Client: My target is a PAAR domain-containing protein from Aquitalea, possibly just one domain of it: MSRYAIRQHDSLTGGGEVLDVIPDGPVVEGIGLSFVGGKAKCFRCGQVGTIVADGPRGSVGGLNGYTVALNNDLVMCHCPVPPRLLHSSTAWQVD

My starting binder is a nanobody: EVQLVESGGGLVQPGGSLRLSCAASGYDFSDNIMGWYRQAPGKGREFVAAILPDGTAKYADSVKGRFTISRDNSKNTVYLQMNSLRAEDTAVYYCAALDSAIFAFGYWGQGTQVTVSS

Predicted complex (target, then binder):
Amino acid sequence: MSRYAIRQHDSLTGGGEVLDVIPDGPVVEGIGLSFVGGKAKCFRCGQVGTIVADGPRGSVGGLNGYTVALNNDLVMCHCPVPPRLLHSSTAWQVD
Amino acid sequence: EVQLVESGGGLVQPGGSLRLSCAASGYDFSDNIMGWYRQAPGKGREFVAAILPDGTAKYADSVKGRFTISRDNSKNTVYLQMNSLRAEDTAVYYCAALDSAIFAFGYWGQGTQVTVSS
């Protein structure tokens, strides 16, 4: 199952927006990558949640101590079913 | 040493119920998100439920309405009440705690088997 890096402004299941980027981090197609522990706004509950890693992920080094957020990572907002991150670019694939 | 130890698994018929417990030791997890994951044979480990420090519960869509996560911080223990069990719930169930330094579930138990079979 392919995993793809999450960029700022990527959406969530049920609607939402990734807010944070890795400081001085990689840029994919003009938009910075986000990270596990960063924030995302959930449009269903209206609350900002924290990105939590879920599922297998490849090793990605050299990111200044940040772990790249991937599609299907969880957002711990106030929804009873936590939303998952949706990628918009396939240019950065993680094996 | 930090340990999470699951108990309460077993064999149950479809429609039945089980209650899993996870006793934590070596660290006070009162301020951590605690959760349950499961792994069916030949599949990856999947999210089942999480409970935030304030008691807010989260569920995978496939179990919402049937499973209830709860915690007793005075006992450093988290529970999973599983009702209306189905064959597809058959898996090893793992207790997990979020490691807030990495924002990932970084503490795991050894697992307890749940088998739903007629």

What is the site like?

Consultant: The structures and all effects on binding here are computed predictions, not measurements. Numbering is sequential along each chain, and residues are the binder's unless I call them the target's.

The site combines strands and loops. On one side, CDR3 meets target V36, G37, T50, V52 and A53, while framework Y37 hydrogen-bonds to target D54. On the other, CDR2 and framework F47 and K64 meet the target stretch from L74 to P82.

Client: F105 in CDR3 only grazes target V52. Is F105E predicted to weaken or strengthen the association?

Consultant: It weakens it in the prediction, and no reliable pose emerges. A charge may be unwelcome beside a nonpolar valine, though so slight a contact explains little.

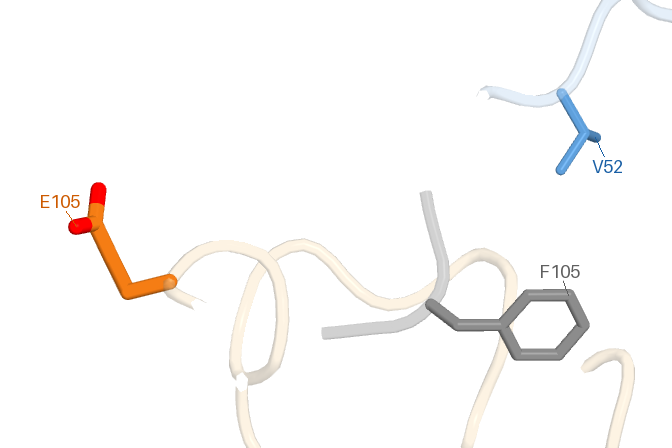
F105E near target V52, overlaid on the earlier pose, with the old side chain gray, the new one orange and target residues blue. Each close-up shows one of several predicted models, with close polar atoms joined by dashes; a bond that most other predictions lack is treated as absent in the text.

Client: L98 rests on target V52. F103 lies against target V36, G37 and T50, with a backbone hydrogen bond to target A53. Say we engineer in L98Q and F103L: gain, loss, or no real change?

Consultant: A large predicted loss, with no dependable pose. A polar glutamine and a smaller leucine probably cover this patch poorly, but their effects can't be separated.

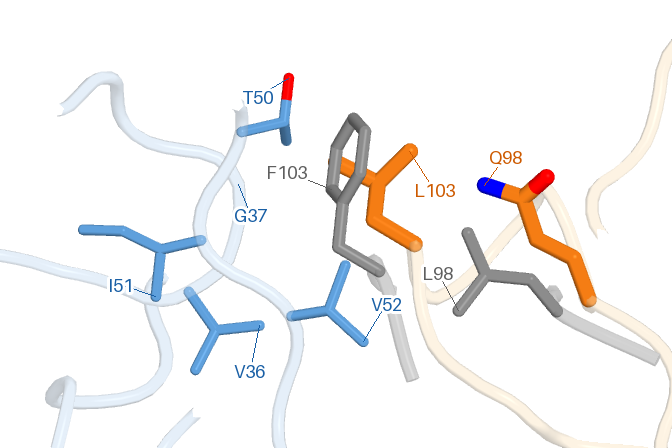
L98Q and F103L overlaid on the earlier pose, near target V36, G37, T50 and V52.

Client: Y59 shares a backbone hydrogen bond with target P80, and L98 touches target V52. Is Y59R with L98E expected to bind less well?

Consultant: Yes, much weaker binding is predicted, and the candidate can't be placed with confidence. Burying glutamate against valine is a plausible cost, although arginine may contribute.

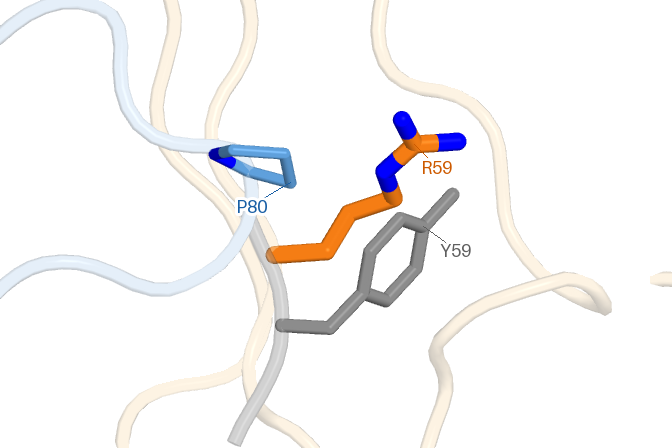
Y59R beside target P80.

Client: A104 just brushes target A53. Does A104W weaken or strengthen modelled binding?

Consultant: It is predicted to weaken it, leaving the pose uncertain. Tryptophan may need more room than this spot offers. The starting design remains the current lead.

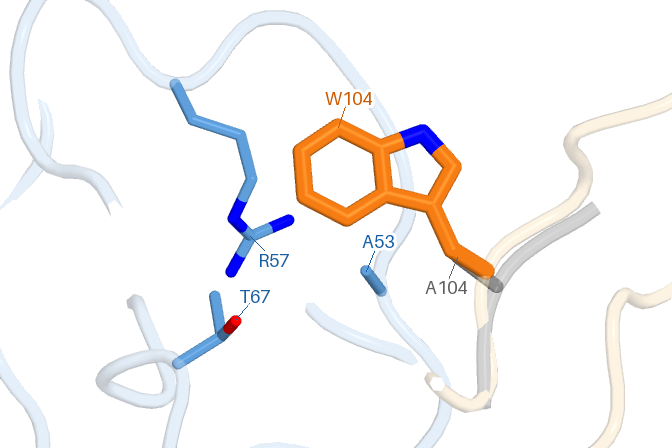
A104W with target A53, R57 and T67.

Client: T56 has no steady contact, Y59 bonds to target P80, and F103 covers target V36, G37 and T50. Say we combine T56I, Y59I and F103W: gain, loss, or no real change?

Consultant: A predicted gain, so all three swaps enter the current lead. I56 has no steady partner, I59 keeps the backbone bond, and W103 keeps phenylalanine's contacts, while K58 and K64 lose some packing around target P80. The larger ring may cover its patch better, but no swap can take sole credit.

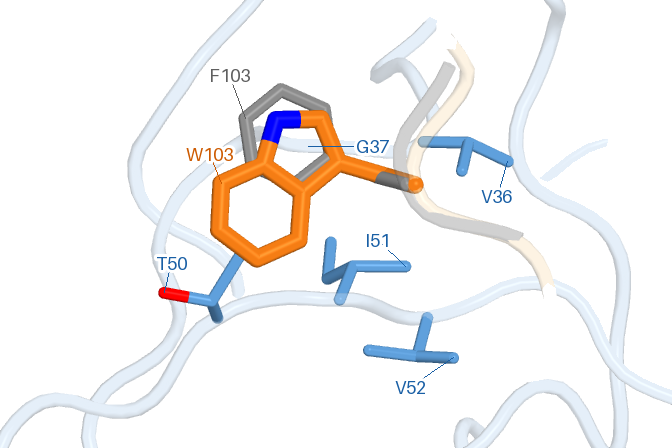
F103W with target V36, G37, T50 and V52.

Client: I59 now bonds to target P80, and W103 covers the patch around target G37. Is I59E with W103N expected to bind less well?

Consultant: Yes, far weaker binding is predicted, with no convincing pose. Small, polar asparagine probably can't replace a broad aromatic face, and the added charge may hurt too.

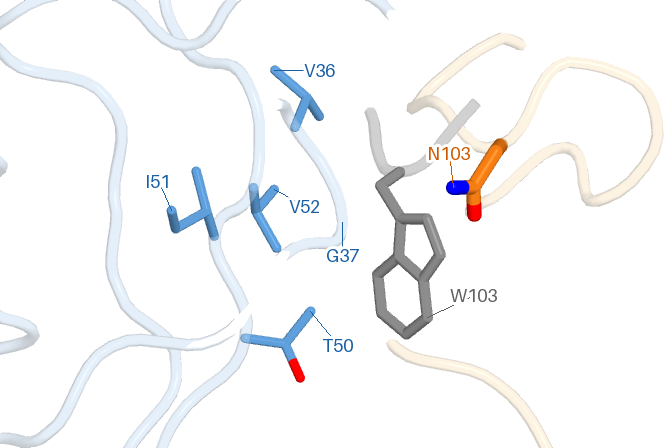
W103N overlaid on the earlier pose, near target V36, G37 and T50.

Client: K58 hydrogen-bonds to the backbone of target C77, H78 and C79 and touches target P82. Does K58N, with the reversions I59Y and W103F, weaken or strengthen the predicted association?

Consultant: It weakens it greatly, as modelled. N58 still touches target P82 but bonds only to target C79. Positions 59 and 103 keep their contacts, and new packing elsewhere, including F105 on target M76, doesn't compensate. Asparagine may be too short to span the loop, though the reversions could also matter.

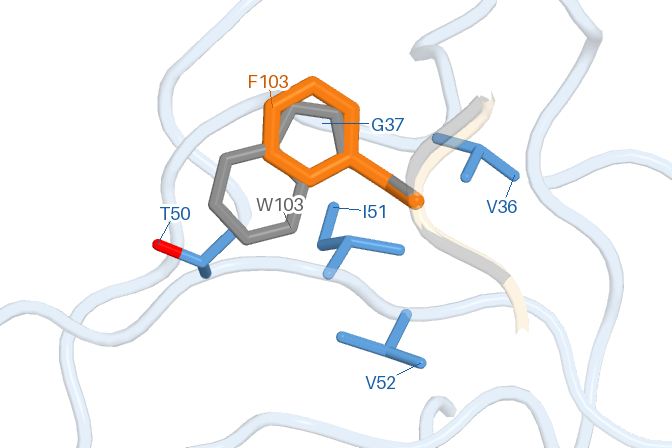
W103F with target V36, G37 and T50.

Client: Say we replace that same loop-binding lysine through K58H alone. Gain, loss, or no real change?

Consultant: A computed gain, and it joins the current lead. H58 bonds to the backbone of target C77 and C79 and lies against target M76, C77, H78 and P82. I56 now reaches target H78 too. The ring seems to suit this loop by adding packing surface while still offering hydrogen bonds.

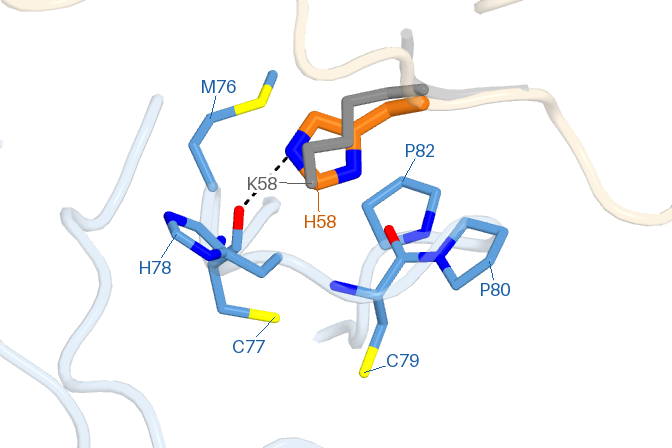
K58H with target M76, C77, H78, C79 and P82.

Client: H58 holds that loop, L52 skims target M76 and C77, and I102 skims target V36. Is a candidate with L52V, H58I and I102V expected to bind less well than the current lead?

Consultant: Yes, it is predicted to bind far less well, with no trustworthy pose. Isoleucine's side chain can't hydrogen-bond to the loop, which makes H58I the likeliest cause, though it isn't isolated.

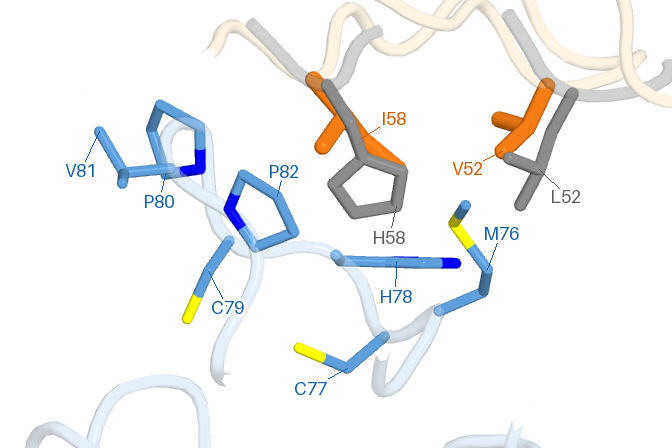
H58I and L52V beside the target stretch from M76 to P82.

Client: I56 leans on target H78, while A57 hardly meets target C79 and P80. Does I56R with A57G weaken or strengthen computed binding?

Consultant: It weakens predicted binding. Both positions keep their contacts, but H58 loses its packing against target H78. Arginine might disturb that arrangement, or glycine might loosen CDR2.

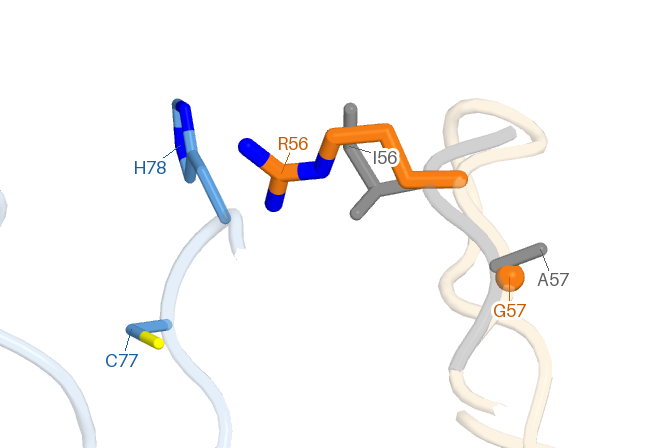
I56R and A57G with target C77 and H78.

Client: I59 bonds to target P80, and in the current lead F105 rests on target M76. Say we introduce I59T and F105T: gain, loss, or no real change?

Consultant: A large modelled loss, and the binder shifts. T59 has no steady contact, T105 only grazes target T67, and Y37 loses its bond to target D54. I33, F47 and L52 settle against target M76 instead. Losing the ring at 105 may remove a brace, although T59 could share the blame.

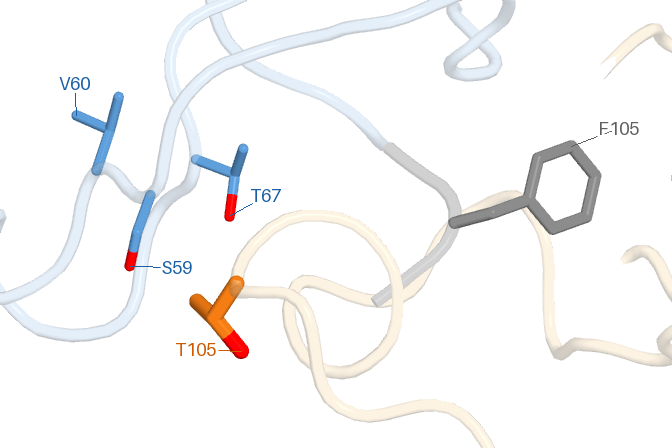
F105T near target S59, V60 and T67, with the old binder overlaid on the candidate's pose.

Client: A57 sits at the fringe of target C79 and P80, and I102 at the fringe of target V36. Is A57G with I102S predicted to bind less well?

Consultant: No, comparable binding is expected, and neither swap is adopted here. Both contacts stay marginal, so these side chains probably matter little, unless opposing effects cancel.

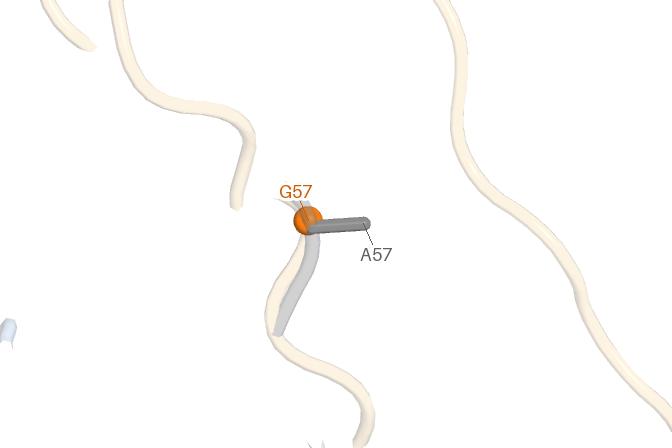
A57G, with no target residue close enough to be drawn.

Client: L52 lightly touches target M76 and C77, and H58 both packs and bonds along that loop. Does L52N with H58Q weaken or strengthen the modelled association?

Consultant: Neither, by prediction, so the current lead stands. N52 has no steady contact, while Q58 keeps the bonds to target C77 and C79 and most of the packing. Glutamine is longer than asparagine and apparently has the reach to stand in for histidine.

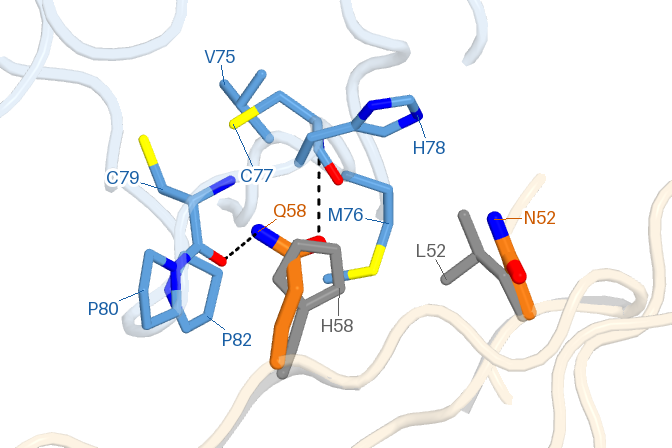
H58Q and L52N with target M76, C77, C79 and P82.

Client: I56 sits against target H78. Say we trim it with I56V: gain, loss, or no real change?

Consultant: No real change is predicted, and I56 stays. Valine makes the same contact, so isoleucine's extra carbon seems dispensable.

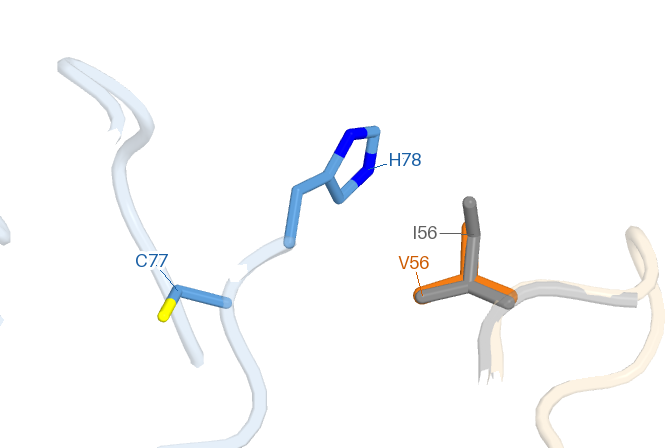
I56V with target C77 and H78.

Client: I59 has its backbone bond to target P80, and I102 brushes target V36. Is I59F with I102S expected to bind less well than the current lead?

Consultant: No, better binding is predicted, and both swaps enter the current lead. Their own contacts are unchanged, while I33 in CDR1 gains packing on target M76. The benefit may be indirect, and the contacts don't reveal which swap supplies it.

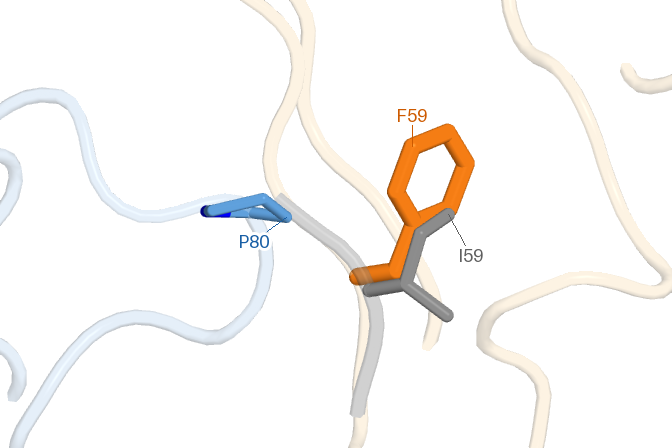
I59F beside target P80.

Client: With I33 now touching target M76, does I33F weaken or strengthen predicted binding?

Consultant: It weakens it, as computed. F33 reaches target V52 as well as M76, and F47 also meets that methionine, but F105 loses it. The bigger ring may crowd out a useful neighbor, so new contacts needn't mean a better fit.

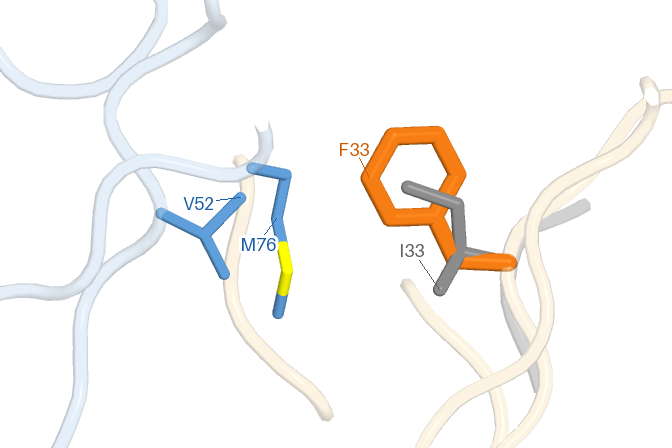
I33F with target V52 and M76.

Client: A50 scarcely reaches target M76, and F59 bonds to target P80. Say we make A50V and F59L: gain, loss, or no real change?

Consultant: A large predicted loss. V50 presses on target M76, which I33 and F105 both lose. L59 keeps the backbone bond, but K64 leaves target V81. Crowding around the methionine is again plausible, though the two swaps aren't separated.

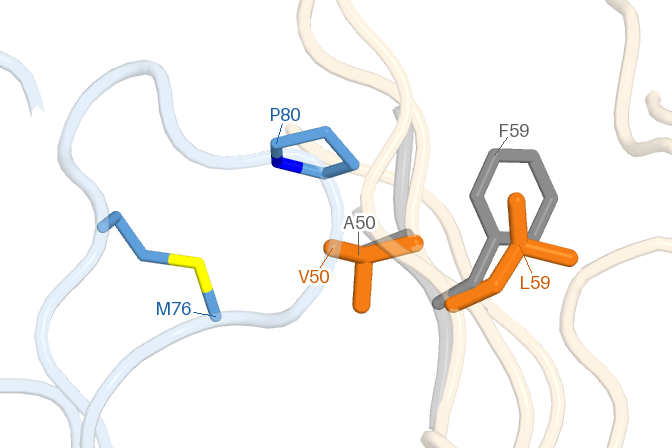
A50V and F59L with target M76 and P80.

Client: A104 grazes target A53, and F105 lies on target M76. Is A104P with F105Y expected to bind less well?

Consultant: Yes, far weaker binding is predicted, and the pose moves. P104 only brushes target T67, Y105 has no steady partner, Y37 leaves target D54, and F47 leaves target P82. Proline may bend CDR3 unfavorably, or tyrosine's hydroxyl may fit poorly in a nonpolar cluster.

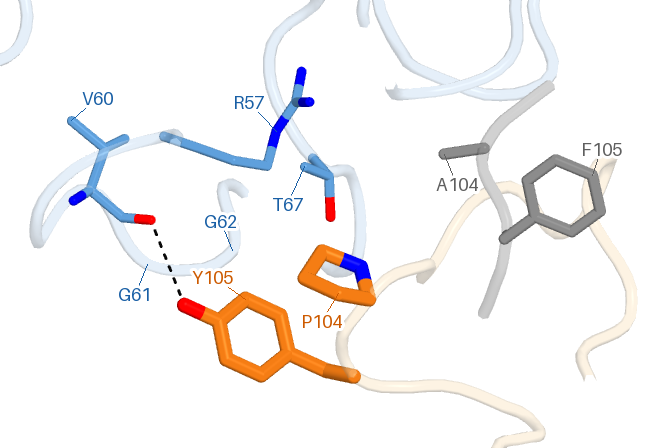
A104P and F105Y near target R57, V60 and T67, with the old binder overlaid on the candidate's pose.

Client: H58 bonds to target C77 and C79, and F59 to target P80. Does H58Y with F59M weaken or strengthen the computed association?

Consultant: It is predicted to weaken it. Y58 retains the packing but trades those bonds for one to the backbone of target H78. M59 keeps its bond, and F105 loses target M76. Tyrosine probably places its polar group less suitably, though methionine may contribute.

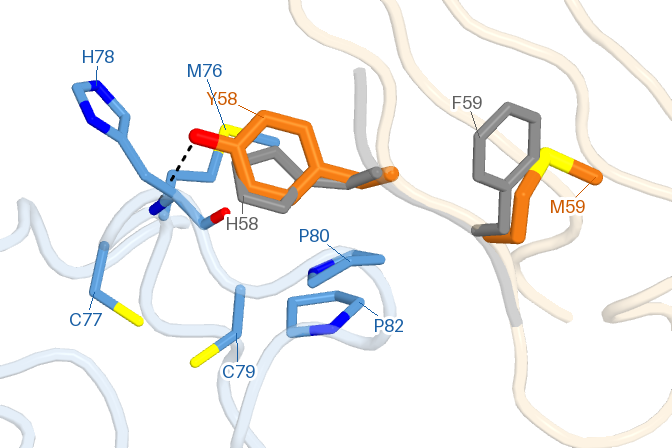
H58Y and F59M with target M76, C77, H78, C79 and P80.

Client: Which design comes out best overall?

Consultant: The one carrying T56I, K58H, Y59F, I102S and F103W. It has a confidently modelled interface and is predicted to bind far better than the start: EVQLVESGGGLVQPGGSLRLSCAASGYDFSDNIMGWYRQAPGKGREFVAAILPDGIAHFADSVKGRFTISRDNSKNTVYLQMNSLRAEDTAVYYCAALDSASWAFGYWGQGTQVTVSS

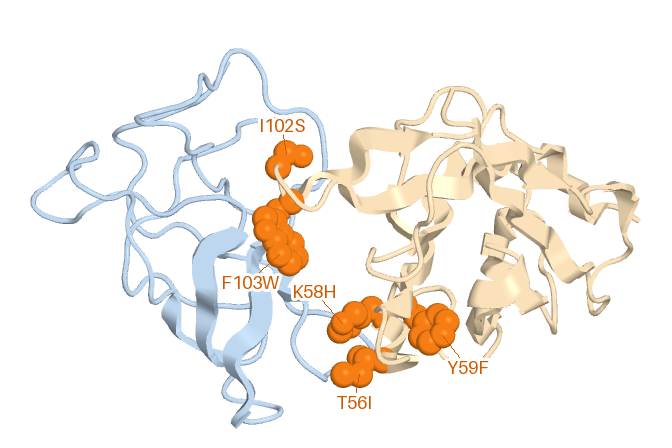
The whole final complex, with the target pale blue, the binder pale orange and side chains that differ from the start as orange spheres.

Client: So what does this target want from a binder?

Consultant: The predictions favor two anchors. One is a broad aromatic at 103, tryptophan in the best design, over target V36, G37 and T50. The other is a side chain at 58 that both packs and hydrogen-bonds to the backbone of target C77 and C79: histidine, or apparently glutamine.

Between them, they favor nonpolar packing, with L98 on target V52 and with I33 and F105 on target M76. Isoleucine or valine at 56 serves against target H78. Position 59 bonds through its backbone, so its side-chain preference is less clear, though the best design has phenylalanine. Framework Y37 on target D54 and F47 on target L74 and P82 look worth preserving, but no candidate varies them.

The predictions argue against extra bulk at 33 or 50, tryptophan or proline at 104, polar or charged replacements at 98, 103 and 105, and residues at 58 that give up its loop bonds. Many of those warnings rest on combined swaps; the clearest are I33F, A104W and F105E, each made alone.